Substitutions in a minibinder against an Acetobacteraceae sigma factor

The surface covered by the binder had two parts: an extended stretch of target strand with exposed backbone and hydrophobic side chains, and a neighbouring helical face of mixed aromatic, aliphatic and charged residues. The target was DNA-directed RNA polymerase sigma-E/Sigma-24/FecI from Acetobacteraceae, possibly a single domain of it, and the binder was an 88-residue miniprotein. All structures here were computed, and every verdict on binding is a prediction from a modelled interface rather than a measurement.

Target sequence: MDLYETHRAGLLAYARRLSGDGVLAEDIVHDAWLLFSRQPAGSVVSPVSYLRTIIRNLLLGRLRRAAIERVSTSDFDVTVSTIVDNTVSPEDTVAARETVVRIMEAIDAMPDRQARAIRMYHFEGMKLREVAAVLGISIPLVHGLIAEGMAVCNRIRREGQ

Starting binder sequence: MKKISKEDAVGVLRAKIKNSSLEEAERFAEILAKYLRRHHPDVYIEIEEVEDKKTGGTSFIVYVYMGENVDPLHVAFLAIGSYAKLKQ

This is the structural model for those sequences.
């Protein structure tokens, strides 16, 4: 049975209610399904509840990302470039930005504890033992959560190549 | 390798902070350097003051020069995070 086709209308209604934007709702539901499909088989106890969580996190992430982008376009801008023989390559600058945005969206759609672990480690510069202390879990578990999340991010990075 | 020279870098991050003060740019660079020392010791950081001729305002560019073993995506994430922390 195709879980997506069975529940698509309900998920759309949920996303539309949260966002107030039908076009955004369709994009969010589609993205949520793609991220759900990449999870290991059998790892999700309640697929519909998990999909609703992904939808909510994607919407919140888009609002967060829009706020960051507004700051970047007004007062803050970040680019990353390759240096070859003291020459900076403009092509790497454009690719890096688009890839970062897609990766941030994927992180926002992850389960809350995993997303928090990645944010604390990769965005806030915390060490693994510090992340473990904050989340109240073991260092090996934090390492596993981050590694699983980065595998998703790397897959997205490869797809953008 | 503990610290990279600018000449050996294979990547550079540019973080431009518009309409800012030297104090604000230095605080951003401090936060970013603290994060980078924890994760990527093979970096070299510079700050450049840039005058915006159109507005007369002052901008600052923080450069992070990176060696071969530094993940540029991680440095970009840390720069975004550092700016968000500066603006809390």
């Amino acid at each position: 049975m195709d879980l997506y086709e069975t529940h698509r209308a309900g998920l759309l209604a949920y996303a539309r209610r949260l966002s107030g934007d039908g076009v955004l709702a369709e994009d969010i539901v589609h993205d949520a399904w793609l991220l759900f499909s990449r999870q290991p088989a059998g790892s999700v106890v309640s697929p519909v509840s998990y999909l609703r969580t992904i939808i909510r996190n994607l919407l919140l992430g888009r609002l967060r990302r829009a706020a960051i982008e507004r700051v970047s376009t007004s007062d803050f801008d970040v680019t990353v470039s390759t240096i070859v023989d003291n020459t900076v390559s403009p092509e790497d600058t454009v690719a890096a930005r688009e890839t970062v945005v897609r990766i941030m969206e994927a992180i926002d759609a992850m389960p809350d504890r995993q997303a928090r672990a990645i944010r604390m480690y990769h965005f806030e510069g915390m060490k693994l033992r510090e992340v473990a202390a904050v989340l109240g879990i073991s260092i090996p578990l934090v390492h596993g959560l981050i590694a699983e999340g980065m595998a998703v991010c790397n897959r997205i990075r490869r797809e953008g190549q | 390798m503990k610290k990279i020279s600018k000449e050996d870098a294979v990547g550079v991050l540019r973080a431009k902070i518009k309409n800012s003060s030297l104090e604000e740019a230095e605080r951003f660079a401090e936060i970013l350097a603290k994060y980078l020392r924890r994760h990527h010791p093979d970096v070299y950081i510079e700050i450049e003051e840039v005058e915006d001729k159109k507005t007369g305002g002052t901008s600052f560019i923080v450069y992070v020069y990176m060696g071969e073993n530094v993940d540029p995506l991680h440095v970009a994430f840390l720069a975004i995070g550092s700016y968000a922390k500066l603006k809390q």

In the starting model, binder residues V10 to K18 ran alongside target residues D75 to I83, pairing backbone to backbone as in a beta sheet. Binder A15, I17, F28 and Y83 gathered around target F76. The binder's second helix placed H74 and F77 against the target's helical face near H122, while its first helix brought Y35, R38 and H39 up to the region around target G125. This design served as the initial lead, and each variant was built from and compared with the current lead.

F28L, in the binder's first helix, was predicted to be harmless, with no real gain either. The phenylalanine had packed against target F76, whereas the leucine only grazed it, and binder P72 picked up a contact with target V80. A smaller hydrophobic residue seemed adequate in this setting, perhaps because other binder residues also surrounded F76. The current lead kept F28.

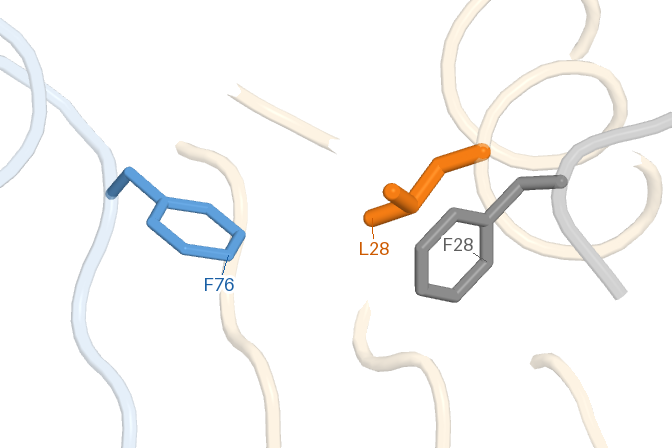
Binder substitution F28L beside target F76, with the old side chain in gray, the new one in orange and target residues in blue. Throughout, dashed lines are the polar contacts of just the one model drawn; a bond that most other predictions lack is treated as absent in the text.

K85E, near the end of the binder's second helix, was predicted to be helpful. The lysine had made no stable contact with the target, and the glutamate lay just within reach of target R64. Replacing a positive charge with a negative one near an arginine plausibly improved the electrostatics, although the direct contact was slight. Binder Y35 also moved from target E124 and G125 onto R64, so the benefit may have been partly indirect. This variant became the current lead.

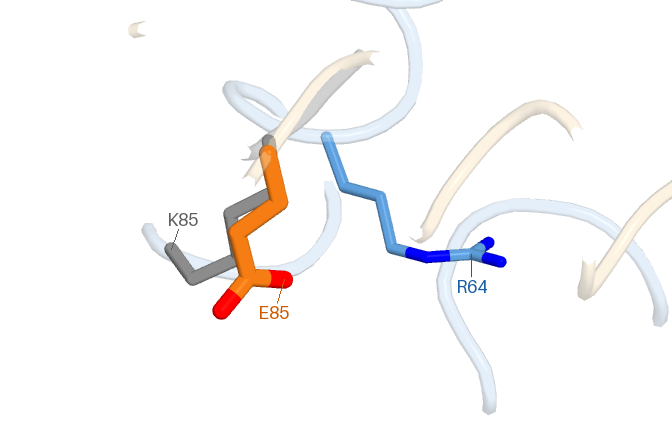
K85E near target R64, with the old binder laid onto the new pose.

For G11D, in the binder's first strand, the prediction was harmful. The glycine had sat lightly against target S81, T82 and I83. The aspartate made a backbone hydrogen bond with S81 and packed against target V88, but its binder neighbours paid a price: V10 lost its backbone pairing with target I83, and V12 stopped packing on the same residue. A charged side chain here probably disturbed the end of the shared sheet. G11 was retained.

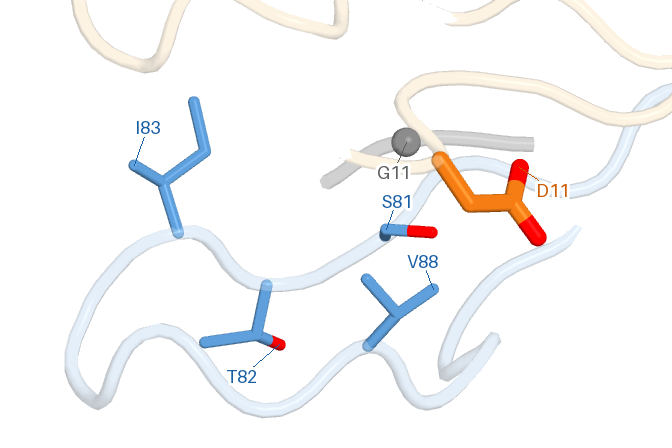
G11D with target S81, T82, I83 and V88.

K16H and A76L, made together in the binder's first strand and second helix, were predicted to be helpful. Position 16 kept its backbone hydrogen bond to target D77, an interaction that does not need a particular side chain. At binder position 76, alanine had touched target V94, while the larger leucine packed against target V78 and V80, a good chemical match for these greasy strand residues. Binder Y65 gained packing on target I83, and a few other contacts lapsed, including binder F77 on target V100. The leucine offered the more visible explanation, but neither substitution was tested alone, so the credit could not be divided. Both went into the current lead.

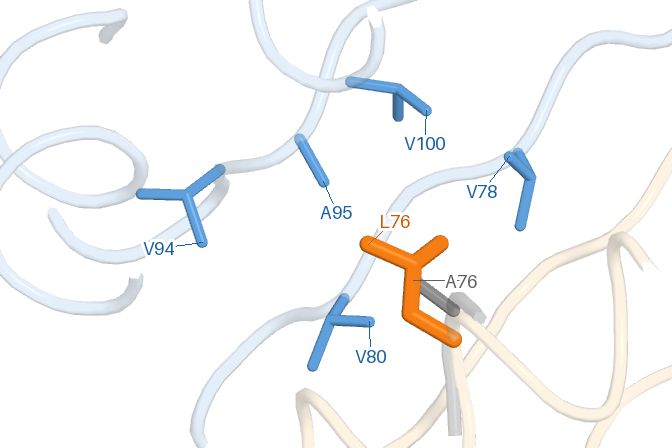
A76L with target V78, V80, V94, A95 and V100.

L13S, in the middle of the binder's first strand, was predicted to be harmful. Leucine had packed against target V78 and V80, and the short, polar serine hardly reached them. New contacts appeared nearby, including a salt bridge from binder K18 to target D77, but they apparently did not make up for the lost hydrophobic cover. The current lead kept L13.

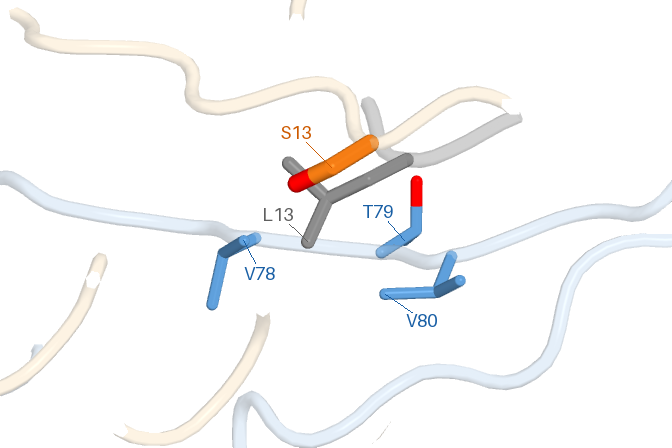
L13S with target V78, T79 and V80.

G81F, in the binder's second helix, came out as severely harmful in the prediction. The glycine had lain close to target R64 and I68, touching them only faintly. With phenylalanine there, the binder could no longer be placed on the target with confidence, so no new contacts could be trusted. A likely reading was that the helices approached too closely here to admit a bulky ring. The substitution was dropped.

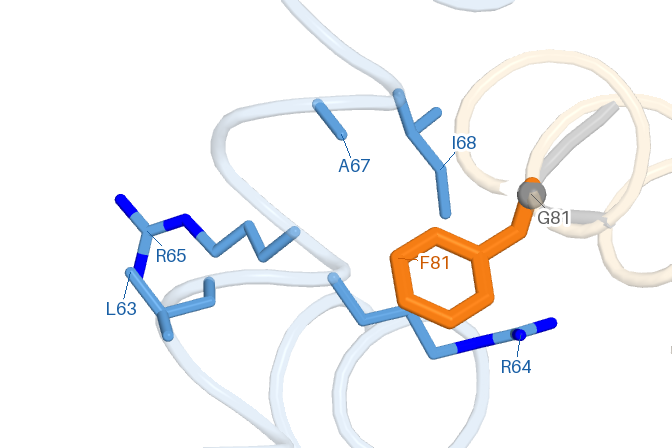
G81F laid onto the earlier design's pose, with target L63, R64, R65, A67 and I68.

L78Q, about a turn earlier in the same helix, was predicted to be helpful. Leucine had made only marginal contact with target R64. The glutamine hydrogen-bonded to R64 through both its backbone and its side chain, and also bonded to the backbone of target H122. An amide can both donate and accept hydrogen bonds, which probably suited this polar spot between two parts of the target better than a hydrocarbon did. Binder S82 gained a hydrogen bond to R64 as well. Q78 was carried forward.

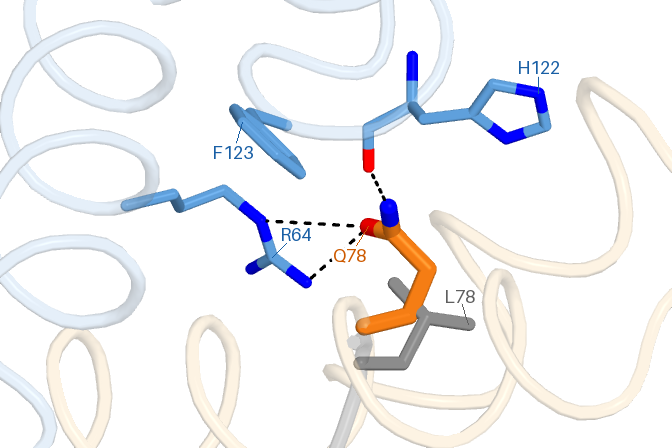
L78Q with target R64, H122 and F123.

A helpful effect was predicted for L73M, near the start of the binder's second helix. Leucine and methionine packed against the same target residues, I103, M150, C153, N154 and R157, so the list of partners did not explain the gain. The longer, unbranched methionine may have fitted this pocket more comfortably. Elsewhere, binder F77 traded target I68 for M150, binder Y83 and A84 gained packing on target V71 and A67 respectively, and the bond from binder S82 to target R64 disappeared. The variant became the current lead.

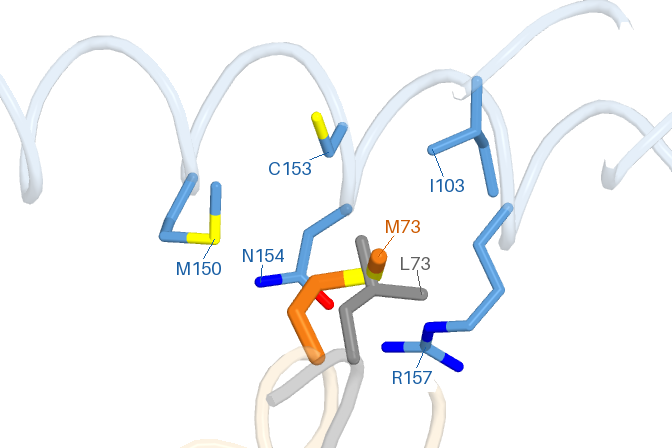
L73M with target I103, M150, C153, N154 and R157.

Y83Q, farther along the binder's second helix, was predicted to be strongly harmful. The tyrosine had packed against both target V71 and F76. Glutamine kept only the F76 contact, and the whole binder shifted, separating binder V12 from target V88 and binder Y65 from target I83, and breaking the hydrogen bond from binder H39 to the backbone of target Y121. The broad aromatic ring had probably helped to hold the binder in position. Y83 stayed.

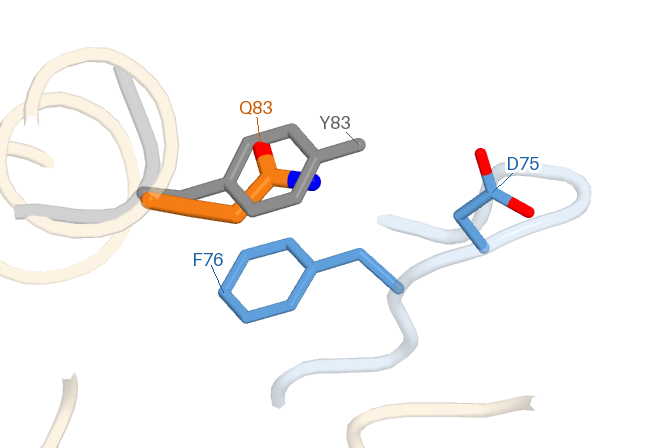
Y83Q with target D75 and F76, the old binder laid onto the new pose.

Y35F, which removed a hydroxyl group from the binder's first helix, was predicted to be very harmful. Tyrosine had packed against target R64, but phenylalanine formed no lasting target contact. Binder H39 lost its bond to the backbone of target Y121, and binder V12 and F77 lost packing on target V88 and M150 respectively. The hydroxyl may have helped seat the ring in this polar region, but it had shown no hydrogen bond to the target, and the size of the effect was not fully explained. The current lead was unchanged.

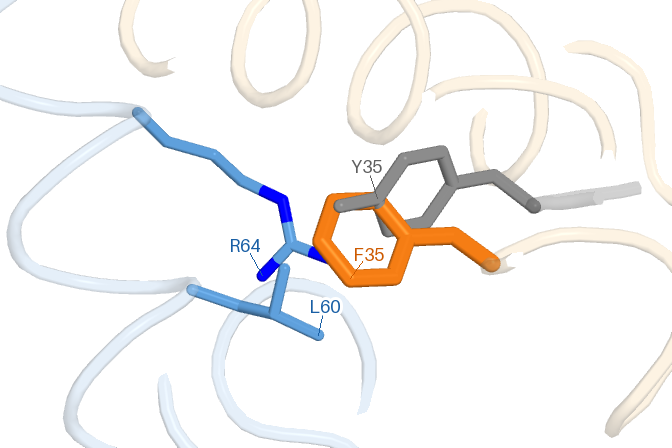
Y35F with target L60 and R64.

E7K, a charge reversal in a loop near the binder's N terminus, was predicted to be harmless and left the outcome about the same. Glutamate and lysine each just brushed target N86. At the rim of the interface, with no charged partner in contact, the sign of the charge seemed to matter little. The substitution was not adopted.

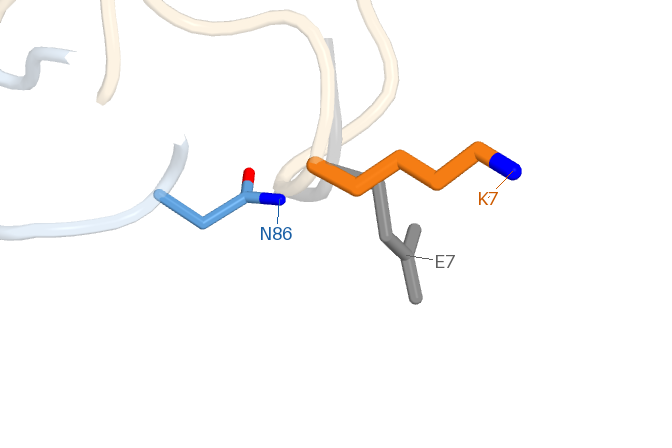
E7K beside target N86.

N19D, in the loop after the binder's first strand, was predicted to have essentially no effect. Neither the asparagine in the current lead nor the aspartate held a consistent contact with the target. Asparagine had hydrogen-bonded to target D75 in some earlier models, but that bond had come and gone. The current lead kept N19.

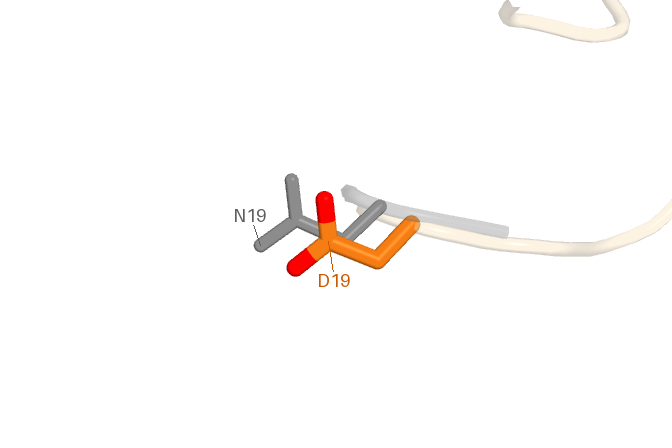
N19D, with no target residue close enough to be drawn.

The prediction for H74Y, in the binder's second helix, was markedly harmful. Histidine had both packed against target H122 and hydrogen-bonded to it, while tyrosine kept the packing alone. Binder F77 also came away from H122, and binder V12 and Y65 lost their contacts with target V88 and I83 respectively. Additions such as binder I80 on target I68 did not compensate. The compact imidazole probably offered a bonding geometry that the longer phenol could not reproduce. H74 was retained.

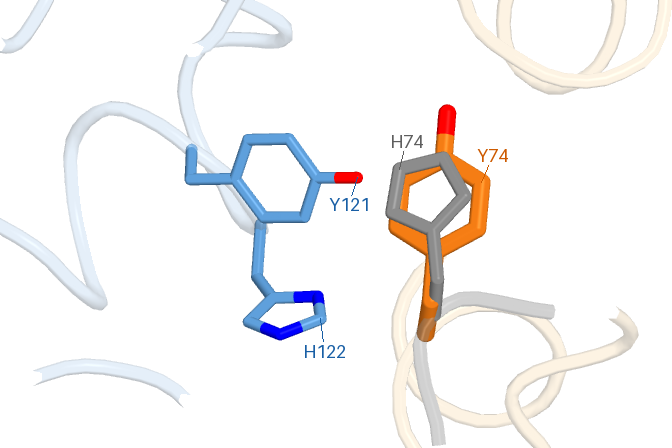
H74Y with target Y121 and H122.

P72S, at the start of the binder's second helix, was predicted to be highly harmful. The proline had made only glancing contacts with target V80, N154 and R157, yet the serine variant yielded no reliable binding arrangement. Such light contacts hardly accounted for the result. Proline restricts the backbone and often favours the first turn of a helix, so it may have been positioning the helix that carried M73, H74 and F77. The variant was set aside.

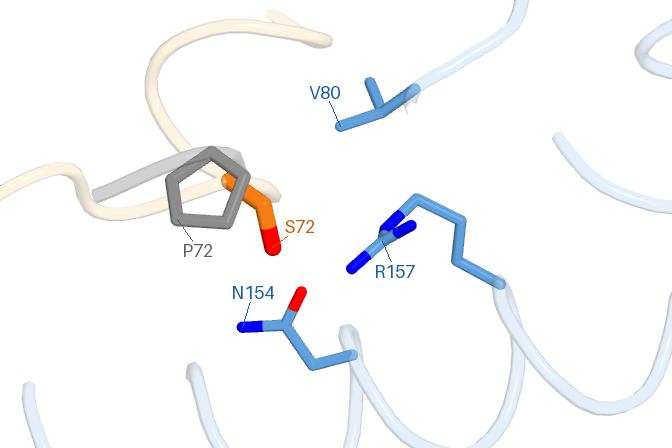
P72S laid onto the earlier design's pose, with target V80, N154 and R157.

F28M, in the binder's first helix, was predicted to be severely harmful. Phenylalanine had packed against target F76, and with methionine the placement of the binder became too uncertain to interpret. Loss of the aromatic ring alone was an insufficient explanation, since leucine had been tolerated here. Methionine's flexible, unbranched chain may have supported the local packing less well, though leucine had been tested on the starting design and the different background could also have mattered. F28 remained.

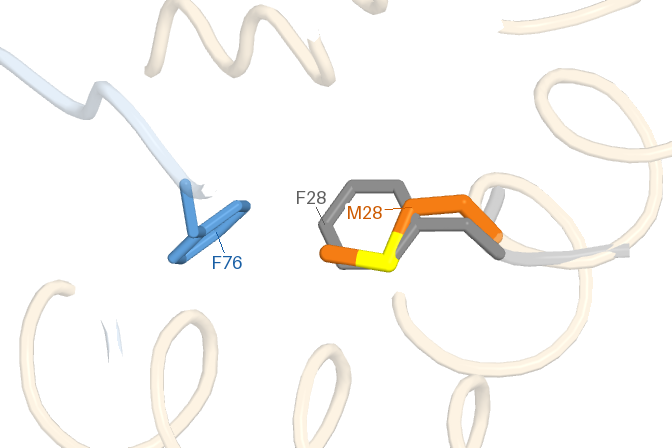
F28M laid onto the earlier design's pose, with target F76.

Q78A, in the binder's second helix, was predicted to be harmful. The glutamine's hydrogen bonds to target R64 and the backbone of target H122 vanished, and alanine made no persistent contact in their place. Binder G81 also lost its backbone hydrogen bond to R64. With both leucine and alanine faring worse than glutamine, the advantage seemed to lie in the amide's bonding rather than in simply removing bulk. The current lead kept Q78.

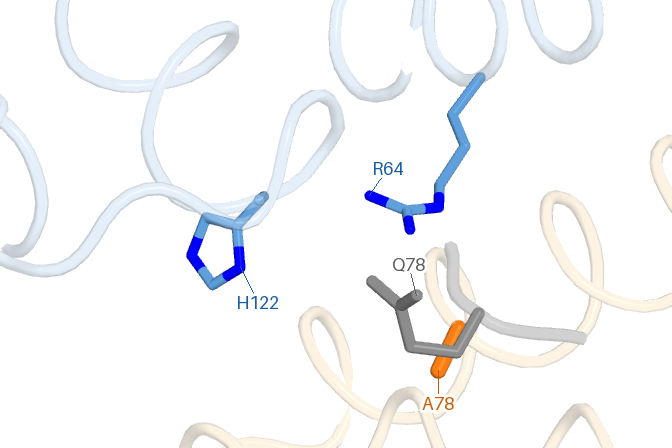
Q78A with target R64 and H122.

The best design overall was the lead established by L73M, carrying K16H, L73M, A76L, L78Q and K85E. It was predicted to bind far better than the starting design, and its interface was modelled with confidence. In that model, binder E85 formed a salt bridge with target R64.

Final binder sequence: MKKISKEDAVGVLRAHIKNSSLEEAERFAEILAKYLRRHHPDVYIEIEEVEDKKTGGTSFIVYVYMGENVDPMHVLFQAIGSYAELKQ

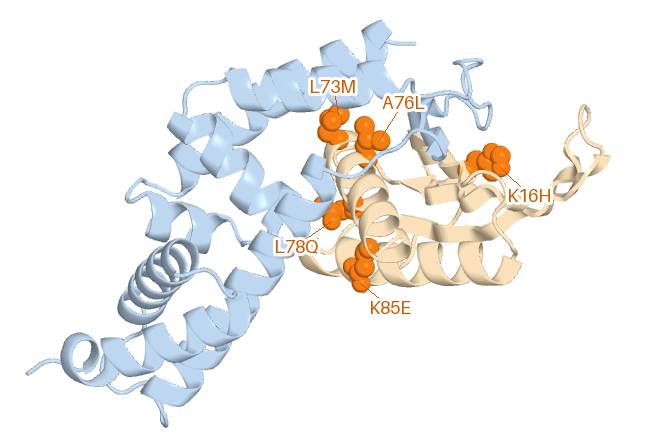
The whole final complex, with the target in pale blue, the binder in pale orange and the side chains that differ from the start as orange spheres.

Taken together, the predictions favored a binder that pairs a strand with target D75 to I83 and covers the hydrophobic side chains along it. That meant leucine at binder position 13 against target V78 and V80, and an undisturbed glycine at binder position 11. Leucine at binder position 76 also packed on V78, though its benefit was seen only together with K16H. Around target F76 they favored tyrosine at binder position 83 and phenylalanine at 28, where leucine was tolerated in the starting design.

On the helical face, the predictions favored methionine at binder position 73 in the pocket around target M150, and histidine at binder position 74 to hydrogen-bond with target H122. Binder F77 packed broadly between them but was never varied. Target R64 was best served by tyrosine at binder position 35, glutamine at 78 and glutamate at 85, while binder loop positions 7 and 19 tolerated the charge changes tried. The changes to avoid in the binder were aspartate at 11, serine at 13, methionine at 28, phenylalanine at 35, tyrosine at 74, alanine at 78 and glutamine at 83, along with replacing P72 with serine or adding bulk at G81, two residues whose light contacts understated their predicted importance.